Q: The target is a tail fiber protein, with this sequence: MTHLFKTEHFTILEVTDPVATKDGMINLTVTFEGLGKFPFTASQDDTEIHGLWLHGEALRGTFGPVAEYERPLPTLQDLQEELDKILPDVYLGLATSEEVELAKLLRIQIKAMTA

The starting minibinder has this sequence: SALMKLRILLPLFKSQRKSSYVMQLLVERLRETVGEILKEKGSELTDEDFEEEFEELERMAKKPSKKAAKKMKKIQKRILRRAGLSEFIKFLDQ

Folding the sequences together gives this model.
């Protein structure tokens, strides 16, 4: 029997469909010998060796590209709220270059949605 | 086999205790697996005789916490004892 990873309790035969969560974890479909295909959430701080192995290999691309978490499309209100969070720092000269660039992109998108 | 499935499922509860998504699926699969084992043994019990236990597990899987995990473990031990599967209790800690 060919396996990808084996511990005392688990033999992992196949891992597919890696998808990022918004919390920085990775959802996978894992084929366990004896159980079959089953969903698994891998995280960096897993307490179990198989969980740490799954997370590390998923990040390295071993199971293919990790699909991005699909966020709901932002509303106009969402964009304005995000912009309002960084504008005080921009006004005060405290914003990082990344925050200034974000403010520009948010403003461009808001203008596109209100044209 | 159903017994092999059970041996794999039980330690996954420890591994996946922080994921409401997977924990809910584990409870569902545990119910199915216990039902299969009971049927294969010719037991008079079915998974329906554990309805209250599985409803409580489902409720706790939706709100994962250390407190919920401890309660779930107690309920799982009760299910295993009643189903005649006490030898599998050790896998809850692995």
């Amino acid at each position: 029997m060919t396996h990808l990873f084996k511990t005392e309790h688990f033999t992992i035969l196949e891992v597919t469909d890696p998808v990022a969560t918004k919390d920085g974890m990775i959802n996978l479909t894992v084929t366990f010998e004896g159980l079959g295909k089953f969903p698994f959430t891998a995280s960096q701080d897993d307490t179990e060796i198989h969980g740490l192995w799954l997370h590390g290999e998923a990040l390295r691309g071993t199971f293919g590209p990790v699909a991005e978490y699909e966020r709901p499309l932002p509303t106009l209100q969402d964009l304005q709220e995000e912009l309002d969070k960084i504008l005080p720092d921009v006004y005060l000269g405290l914003a990082t270059s990344e925050e200034v660039e974000l403010a520009k992109l948010l403003r461009i998108q808001i203008k596109a949605m209100t044209a | 086999s159903a017994l092999m499935k059970l041996r794999i499922l039980l330690p996954l509860f420890k591994s996946q205790r922080k994921s409401s998504y997977v924990m809910q699926l584990l409870v569902e699969r545990l119910r199915e697996t216990v039902g299969e084992i009971l049927k294969e043994k010719g037991s008079e019990l079915t998974d329906e005789d554990f309805e209250e236990e599985f409803e409580e597990l489902e409720r706790m899987a939706k709100k994962p916490s250390k407190k919920a995990a401890k309660k779930m473990k107690k309920i799982q031990k009760r299910i295993l004892r009643r189903a005649g599967l006490s030898e599998f209790i050790k896998f809850l800690d692995q």

A: Every structure and change in binding discussed here is a computational prediction, not an observation.

Q: What does the swap K5P do in the binder's first helix?

A: The design is expected to be a stronger binder, and it becomes the incumbent. The lysine rests against target L35, whereas proline only grazes target G34 and L35, so added contact doesn't explain the gain. Proline may suit this spot near the start of a helix, and it removes a charge beside a greasy surface.

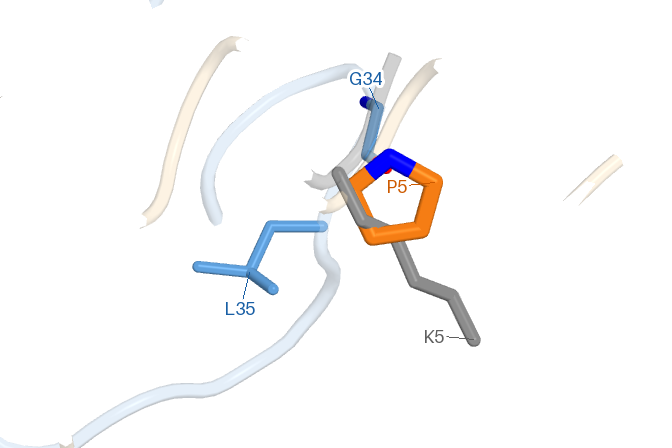
K5P beside target G34 and L35, with the old side chain in gray, the new one in orange and the target's residues in blue. Each close-up shows one of several predicted models, with close polar atoms joined by dashes; some don't hold up in repeat predictions, and the text doesn't count them.

Q: With P5 in place, what about K14E and R17I?

A: Predicted binding is about the same, so the incumbent stays. Binder K14 only brushes target E48, as R17 does target T47, and neither replacement keeps a steady contact. Binder K18 loses its salt bridge to target D45, while S15 gains a hydrogen bond to target E48. Both swapped positions seem peripheral.

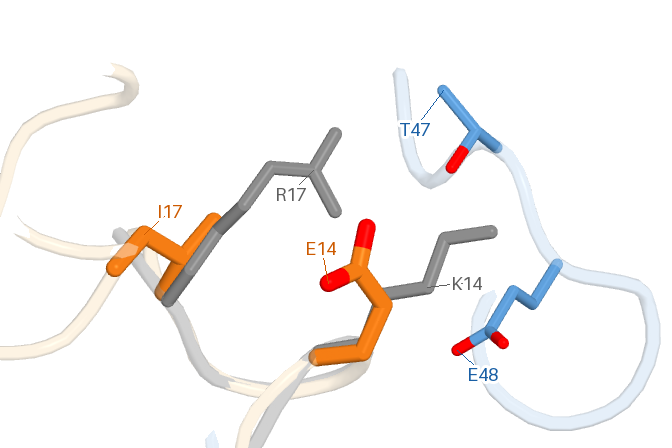
K14E and R17I with target T47 and E48.

Q: How does V22L fare, in the second helix?

A: This should be a much weaker binder than the incumbent. Leucine lies against target P39 and F40 just as valine does, but binder S19 loses its hold on target T41, and binder Y21 leaves target N27. The longer side chain probably pushes its neighbors away from the target's strands.

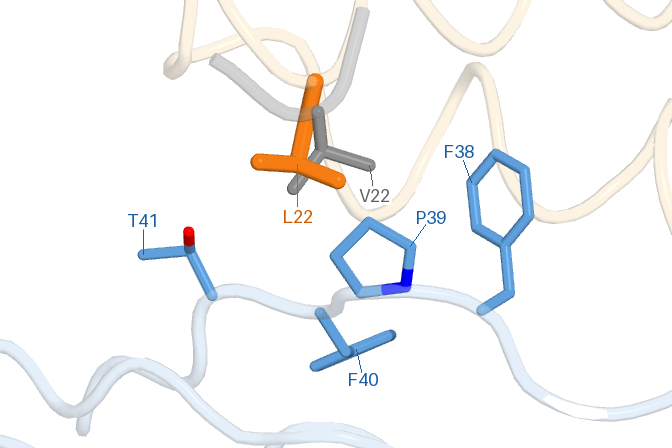
V22L against target F38, P39, F40 and T41.

Q: And L12I together with R29Q?

A: A weaker binder is expected. Binder L12 sits among target F10, F32 and F40, and isoleucine no longer reaches F10. Glutamine at 29 still leans on target F38 but lacks the arginine's hydrogen bond to the backbone of target L35. Either loss could matter, and new contacts from binder S15 and K18 evidently don't compensate.

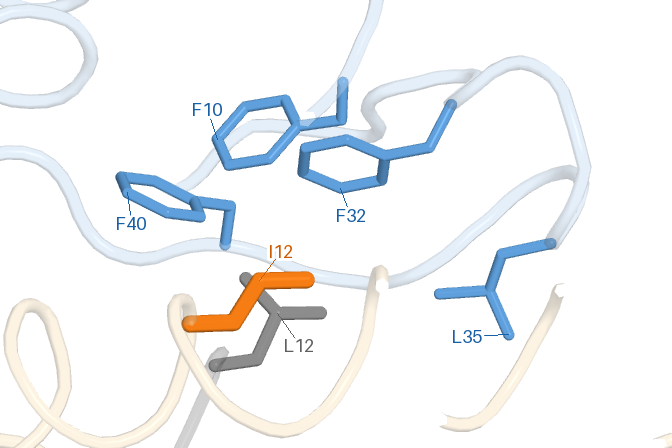
L12I with target F10, F32, L35 and F40.

Q: What happens with L12E and K18E?

A: The prediction is a much weaker binder, with no reliable placement on the target. One glutamate would put a charge among the target phenylalanines that surround L12. The other would face target D45, turning the K18 salt bridge into a repulsion. Both are plausible causes, and this design can't separate them.

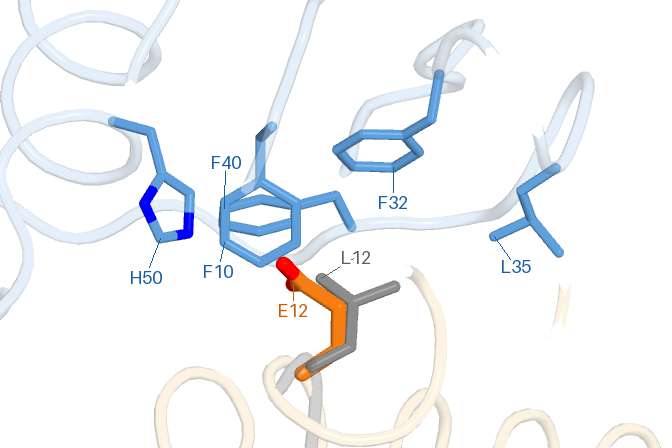
L12E, laid onto the incumbent's pose, with target F10, F32, L35, F40 and H50.

Q: Where do P11A and L26Y leave the design?

A: It is expected to bind about as well as the incumbent, which stays. Alanine keeps the proline's contact with target F10, while tyrosine only skims target F38, where leucine sits snugly. Binder L9 and L12 now reach F38, perhaps offsetting that change and the loss of polar links to target H50 and D45.

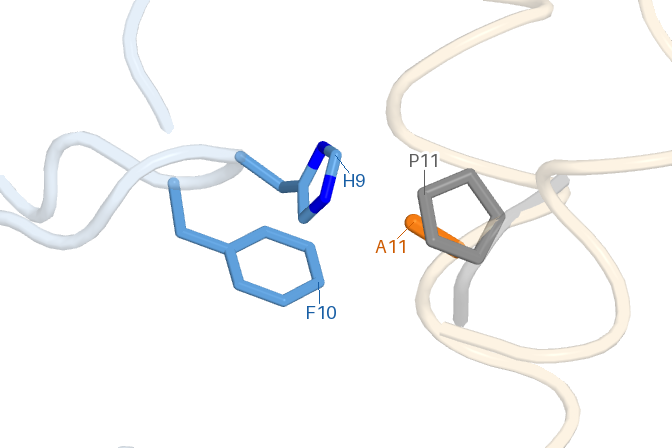
P11A next to target H9 and F10.

Q: What comes of L12T with L25I?

A: Binding is predicted to be much weaker. Isoleucine at 25 preserves the leucine's contacts with target F38 and P39. Threonine at 12 touches target F40 but misses F10 and F32, and binder P11 also comes away from F10. That suggests threonine is too short for the aromatic cluster, though neither swap appears alone.

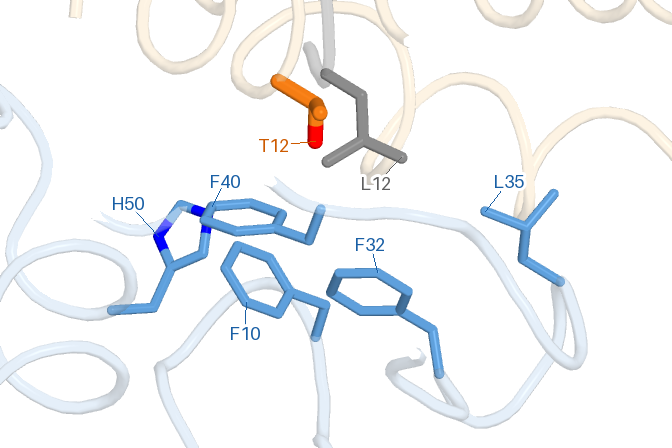
L12T with target F10, F32, L35, F40 and H50.

Q: Suppose L26Y is paired with R29Q?

A: That pairing is expected to make a weaker binder. Both positions still touch target F38, and the tyrosine adds a hydrogen bond to the backbone of target P39. However, the arginine's bond to target L35 disappears, and binder L12 and L25 lose target F40 and F38, respectively. Since L26Y is tolerated alongside P11A, R29Q is the likelier cause.

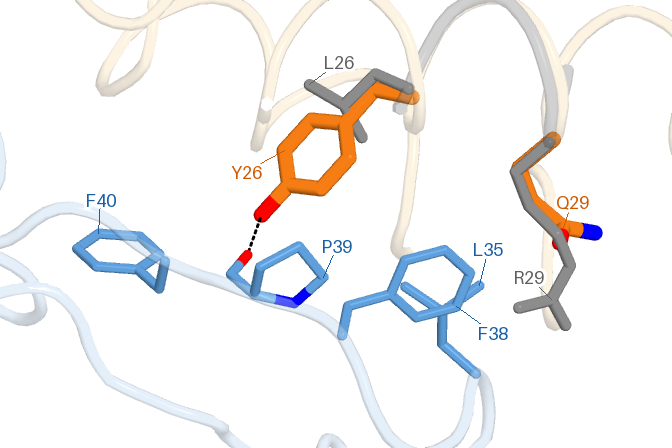
L26Y and R29Q near target L35, F38, P39 and F40.

Q: How about Q16M and R29T?

A: This design should bind much more weakly. Methionine covers target F40 and T41 as glutamine does, but its side chain can't make the hydrogen bond to the T41 backbone. Threonine keeps target F38 and gives up the arginine's bond to the L35 backbone. Nonpolar contact apparently can't replace these polar anchors, though their separate worth is unclear.

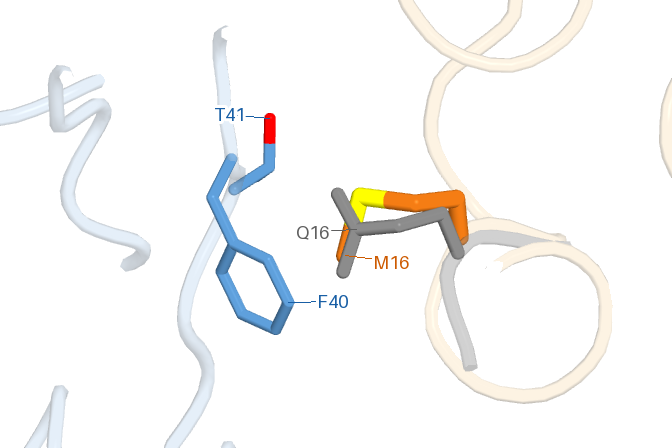
Q16M beside target F40 and T41.

Q: What is the effect of F91D, in the binder's fifth helix?

A: No real change in binding is expected, and the swap isn't kept. Neither phenylalanine nor aspartate touches the target steadily, which probably explains why such different side chains give the same result.

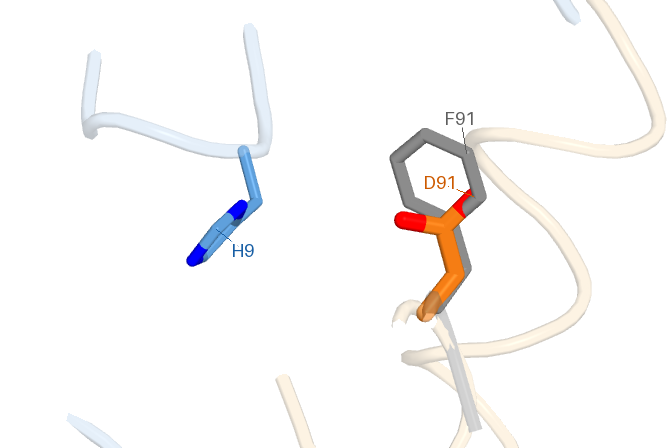
F91D with target H9.

Q: And L9I, back in the first helix?

A: Predicted binding stays level, so the incumbent stands. Isoleucine meets target L35 just as leucine does, and binder R29 also settles against L35. Either branched hydrophobic side chain seems to serve here.

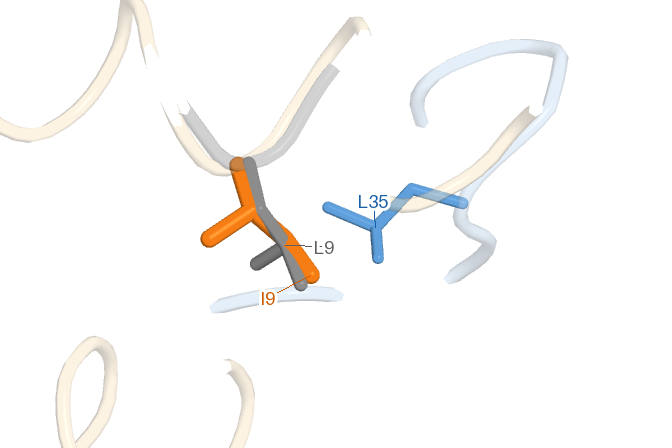
L9I against target L35.

Q: What does V22Y do?

A: It is expected to give a much weaker binder. Tyrosine adds target F38 to the valine's contacts with P39 and F40. Meanwhile, binder Y21 loses target N27 and P39, and binder L25 loses F38. As with leucine, extra bulk at 22 appears to displace the neighbors.

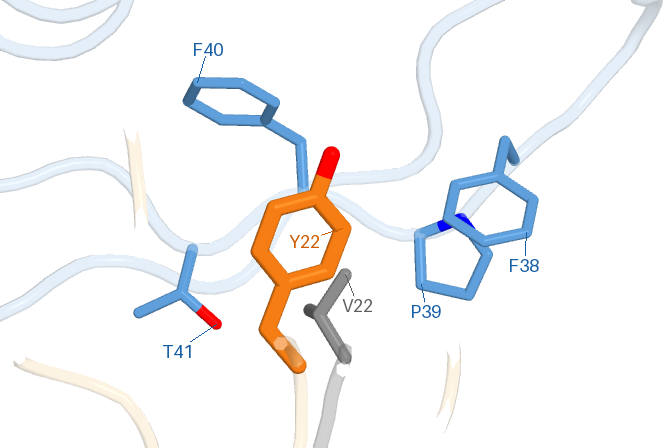
V22Y against target F38, P39, F40 and T41.

Q: How does the design do with L9R and L26Q?

A: A much weaker binder is predicted, and no dependable bound arrangement emerges. The two leucines normally cover target L35 and F38. Charged arginine and polar glutamine are probably poor partners for those greasy side chains, but the blame can't be assigned to either alone.

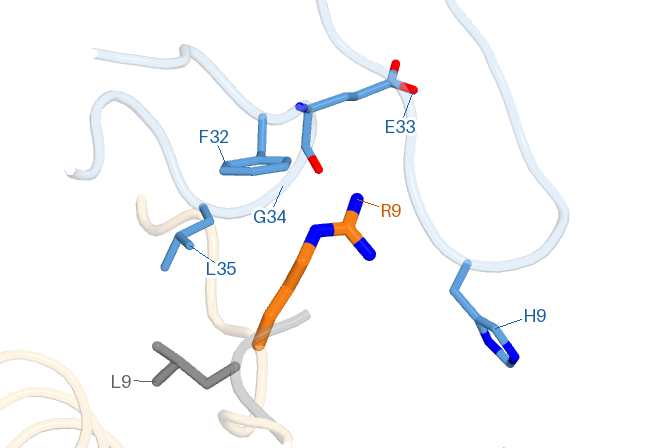
L9R, laid onto the incumbent's pose, with target H9, F32, E33, G34 and L35.

Q: What about L12Q by itself?

A: The design should bind about as well as the incumbent, which remains in place. Of the leucine's partners, target F10, F32 and F40, glutamine keeps only F32, but it hydrogen-bonds to target H50. Binder S15 shifts from H50 to target D46 and E48. An uncharged polar side chain of similar length can apparently make up for the lost packing.

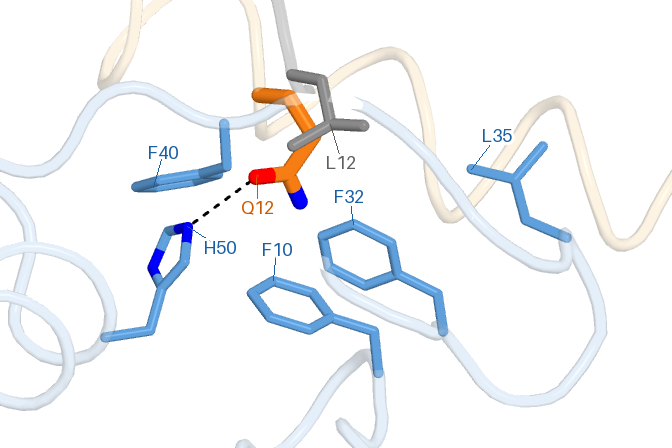
L12Q with target F10, F32, L35, F40 and H50.

Q: What follows from R17L and S19K, in the loop between the first two helices?

A: This is expected to be a stronger binder, and it takes over as the incumbent with both swaps. Serine at 19 touches and hydrogen-bonds to target T41. Lysine lies along target M25 and T41, bonds to the T41 backbone and forms a salt bridge with target D46, although binder K18 loses its bridge to target D45. Position 17 goes from brushing target T47 to no steady contact. The contacts point to the lysine, but no design isolates it.

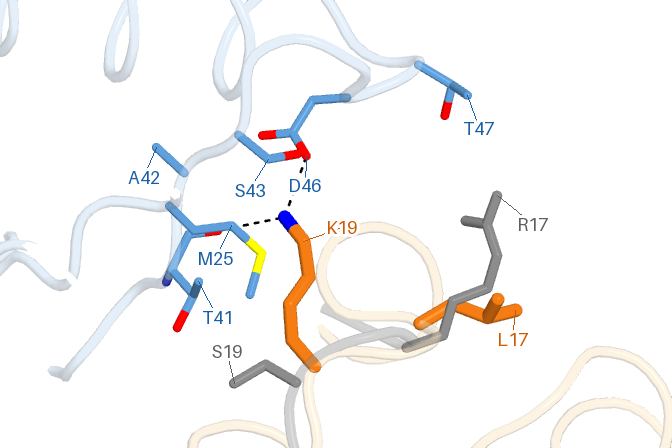
S19K and R17L with target M25, T41, A42, S43, D46 and T47.

Q: On that incumbent, what do Q16R and R29Y do?

A: They are predicted to make a much weaker binder, whose position on the target is uncertain. In the incumbent, Q16 touches target F40 and bonds to the T41 backbone, while R29 rests on target F38. A longer, charged residue at 16 or a rigid ring at 29 may not fit, but there are no trustworthy new contacts to judge by.

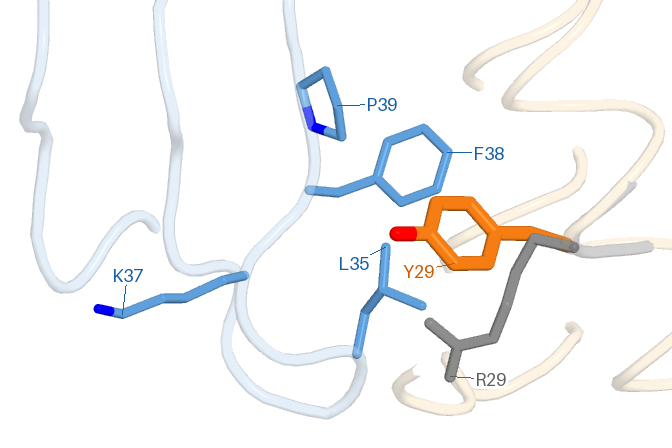
R29Y, laid onto the incumbent's pose, with target L35, K37, F38 and P39.

Q: And Q16L with V22T?

A: Much weaker binding is expected, with no convincing docked structure. Leucine can't reproduce the glutamine's hydrogen bond to target T41. Threonine matches valine's shape but brings a hydroxyl to the largely nonpolar patch at target P39 and F40. Either change could unsettle the interface.

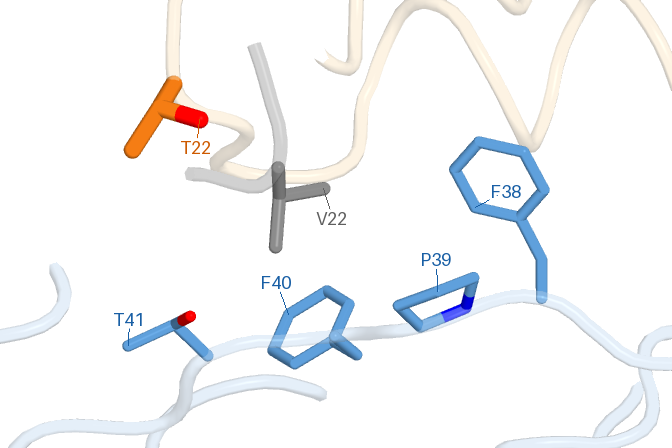
V22T, laid onto the incumbent's pose, with target F38, P39, F40 and T41.

Q: What is the outcome for P11Y and V22K?

A: The design comes out as a much weaker binder in the predictions. Tyrosine extends the proline's contact with target F10 to H9, H50 and E48. Lysine keeps target P39 and F40 and hydrogen-bonds to N27 and T41. Yet binder L12 loses target F10, and binder K19 loses target M25 and its backbone bond to T41. The larger residues seem to gain contacts at their neighbors' expense, which fits the other enlargements at 22, though P11Y may contribute.

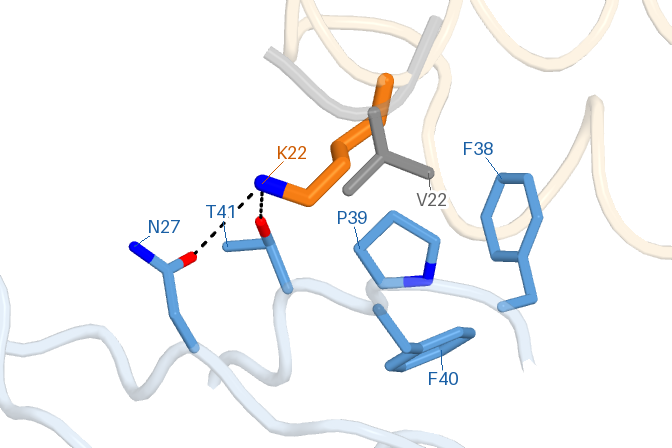
V22K with target N27, F38, P39, F40 and T41.

Q: How do Q16E and Y21K fare?

A: The expectation is a much weaker binder, without a credible binding position. Glutamate has glutamine's shape but lacks the amide that can donate a hydrogen bond to the target's T41 backbone. Lysine removes the ring that rests on target N27. The two effects can't be told apart.

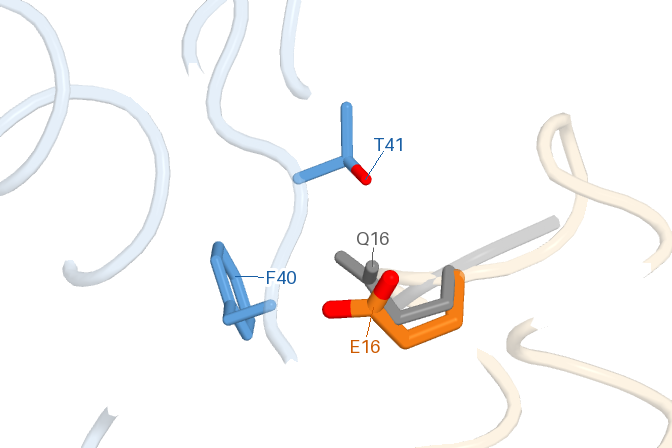
Q16E, laid onto the incumbent's pose, beside target F40 and T41.

Q: Which design is best overall?

A: The incumbent carrying K5P, R17L and S19K, which is expected to be a stronger binder than the start and has a confidently modelled interface. Its sequence is: SALMPLRILLPLFKSQLKKSYVMQLLVERLRETVGEILKEKGSELTDEDFEEEFEELERMAKKPSKKAAKKMKKIQKRILRRAGLSEFIKFLDQ

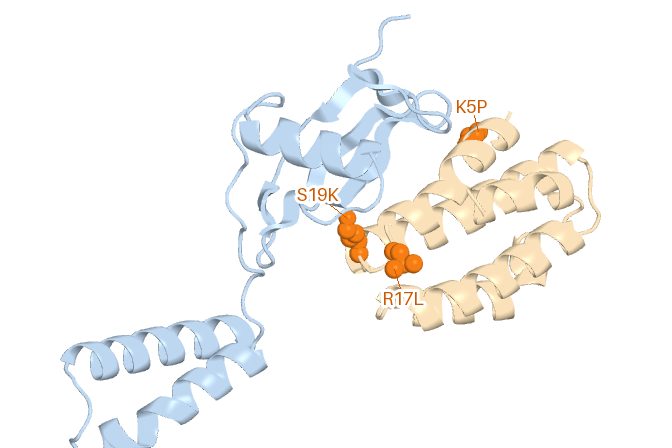
The final complex, with the target in pale blue, the binder in pale orange and the side chains that differ from the start as orange spheres.

Q: What does this target want from a binder?

A: The predictions favor hydrophobic cover for target F10, F32, L35, F38, P39 and F40, supplied by binder I8, L9, L12, V22, L25 and L26. Position 22 looks especially tight: leucine and tyrosine each weaken predicted binding sharply, so small, nonpolar valine is preferred. Position 9 accepts isoleucine. Position 12 accepts glutamine, which finds target H50, but designs with isoleucine, threonine or glutamate there fare worse, each alongside another swap.

Around that core, the predictions favor glutamine at 16 for the target's T41 backbone, lysine at 19 reaching target D46, and arginine at 29 on target F38, although the evidence for each comes from paired swaps. Proline is preferred to lysine at 5, while positions 14, 17 and 91 appear permissive. The predictions argue against extra bulk at 22, new charges against the hydrophobic patch, giving up the Q16 hydrogen bond, and contacts gained by displacing a neighbor.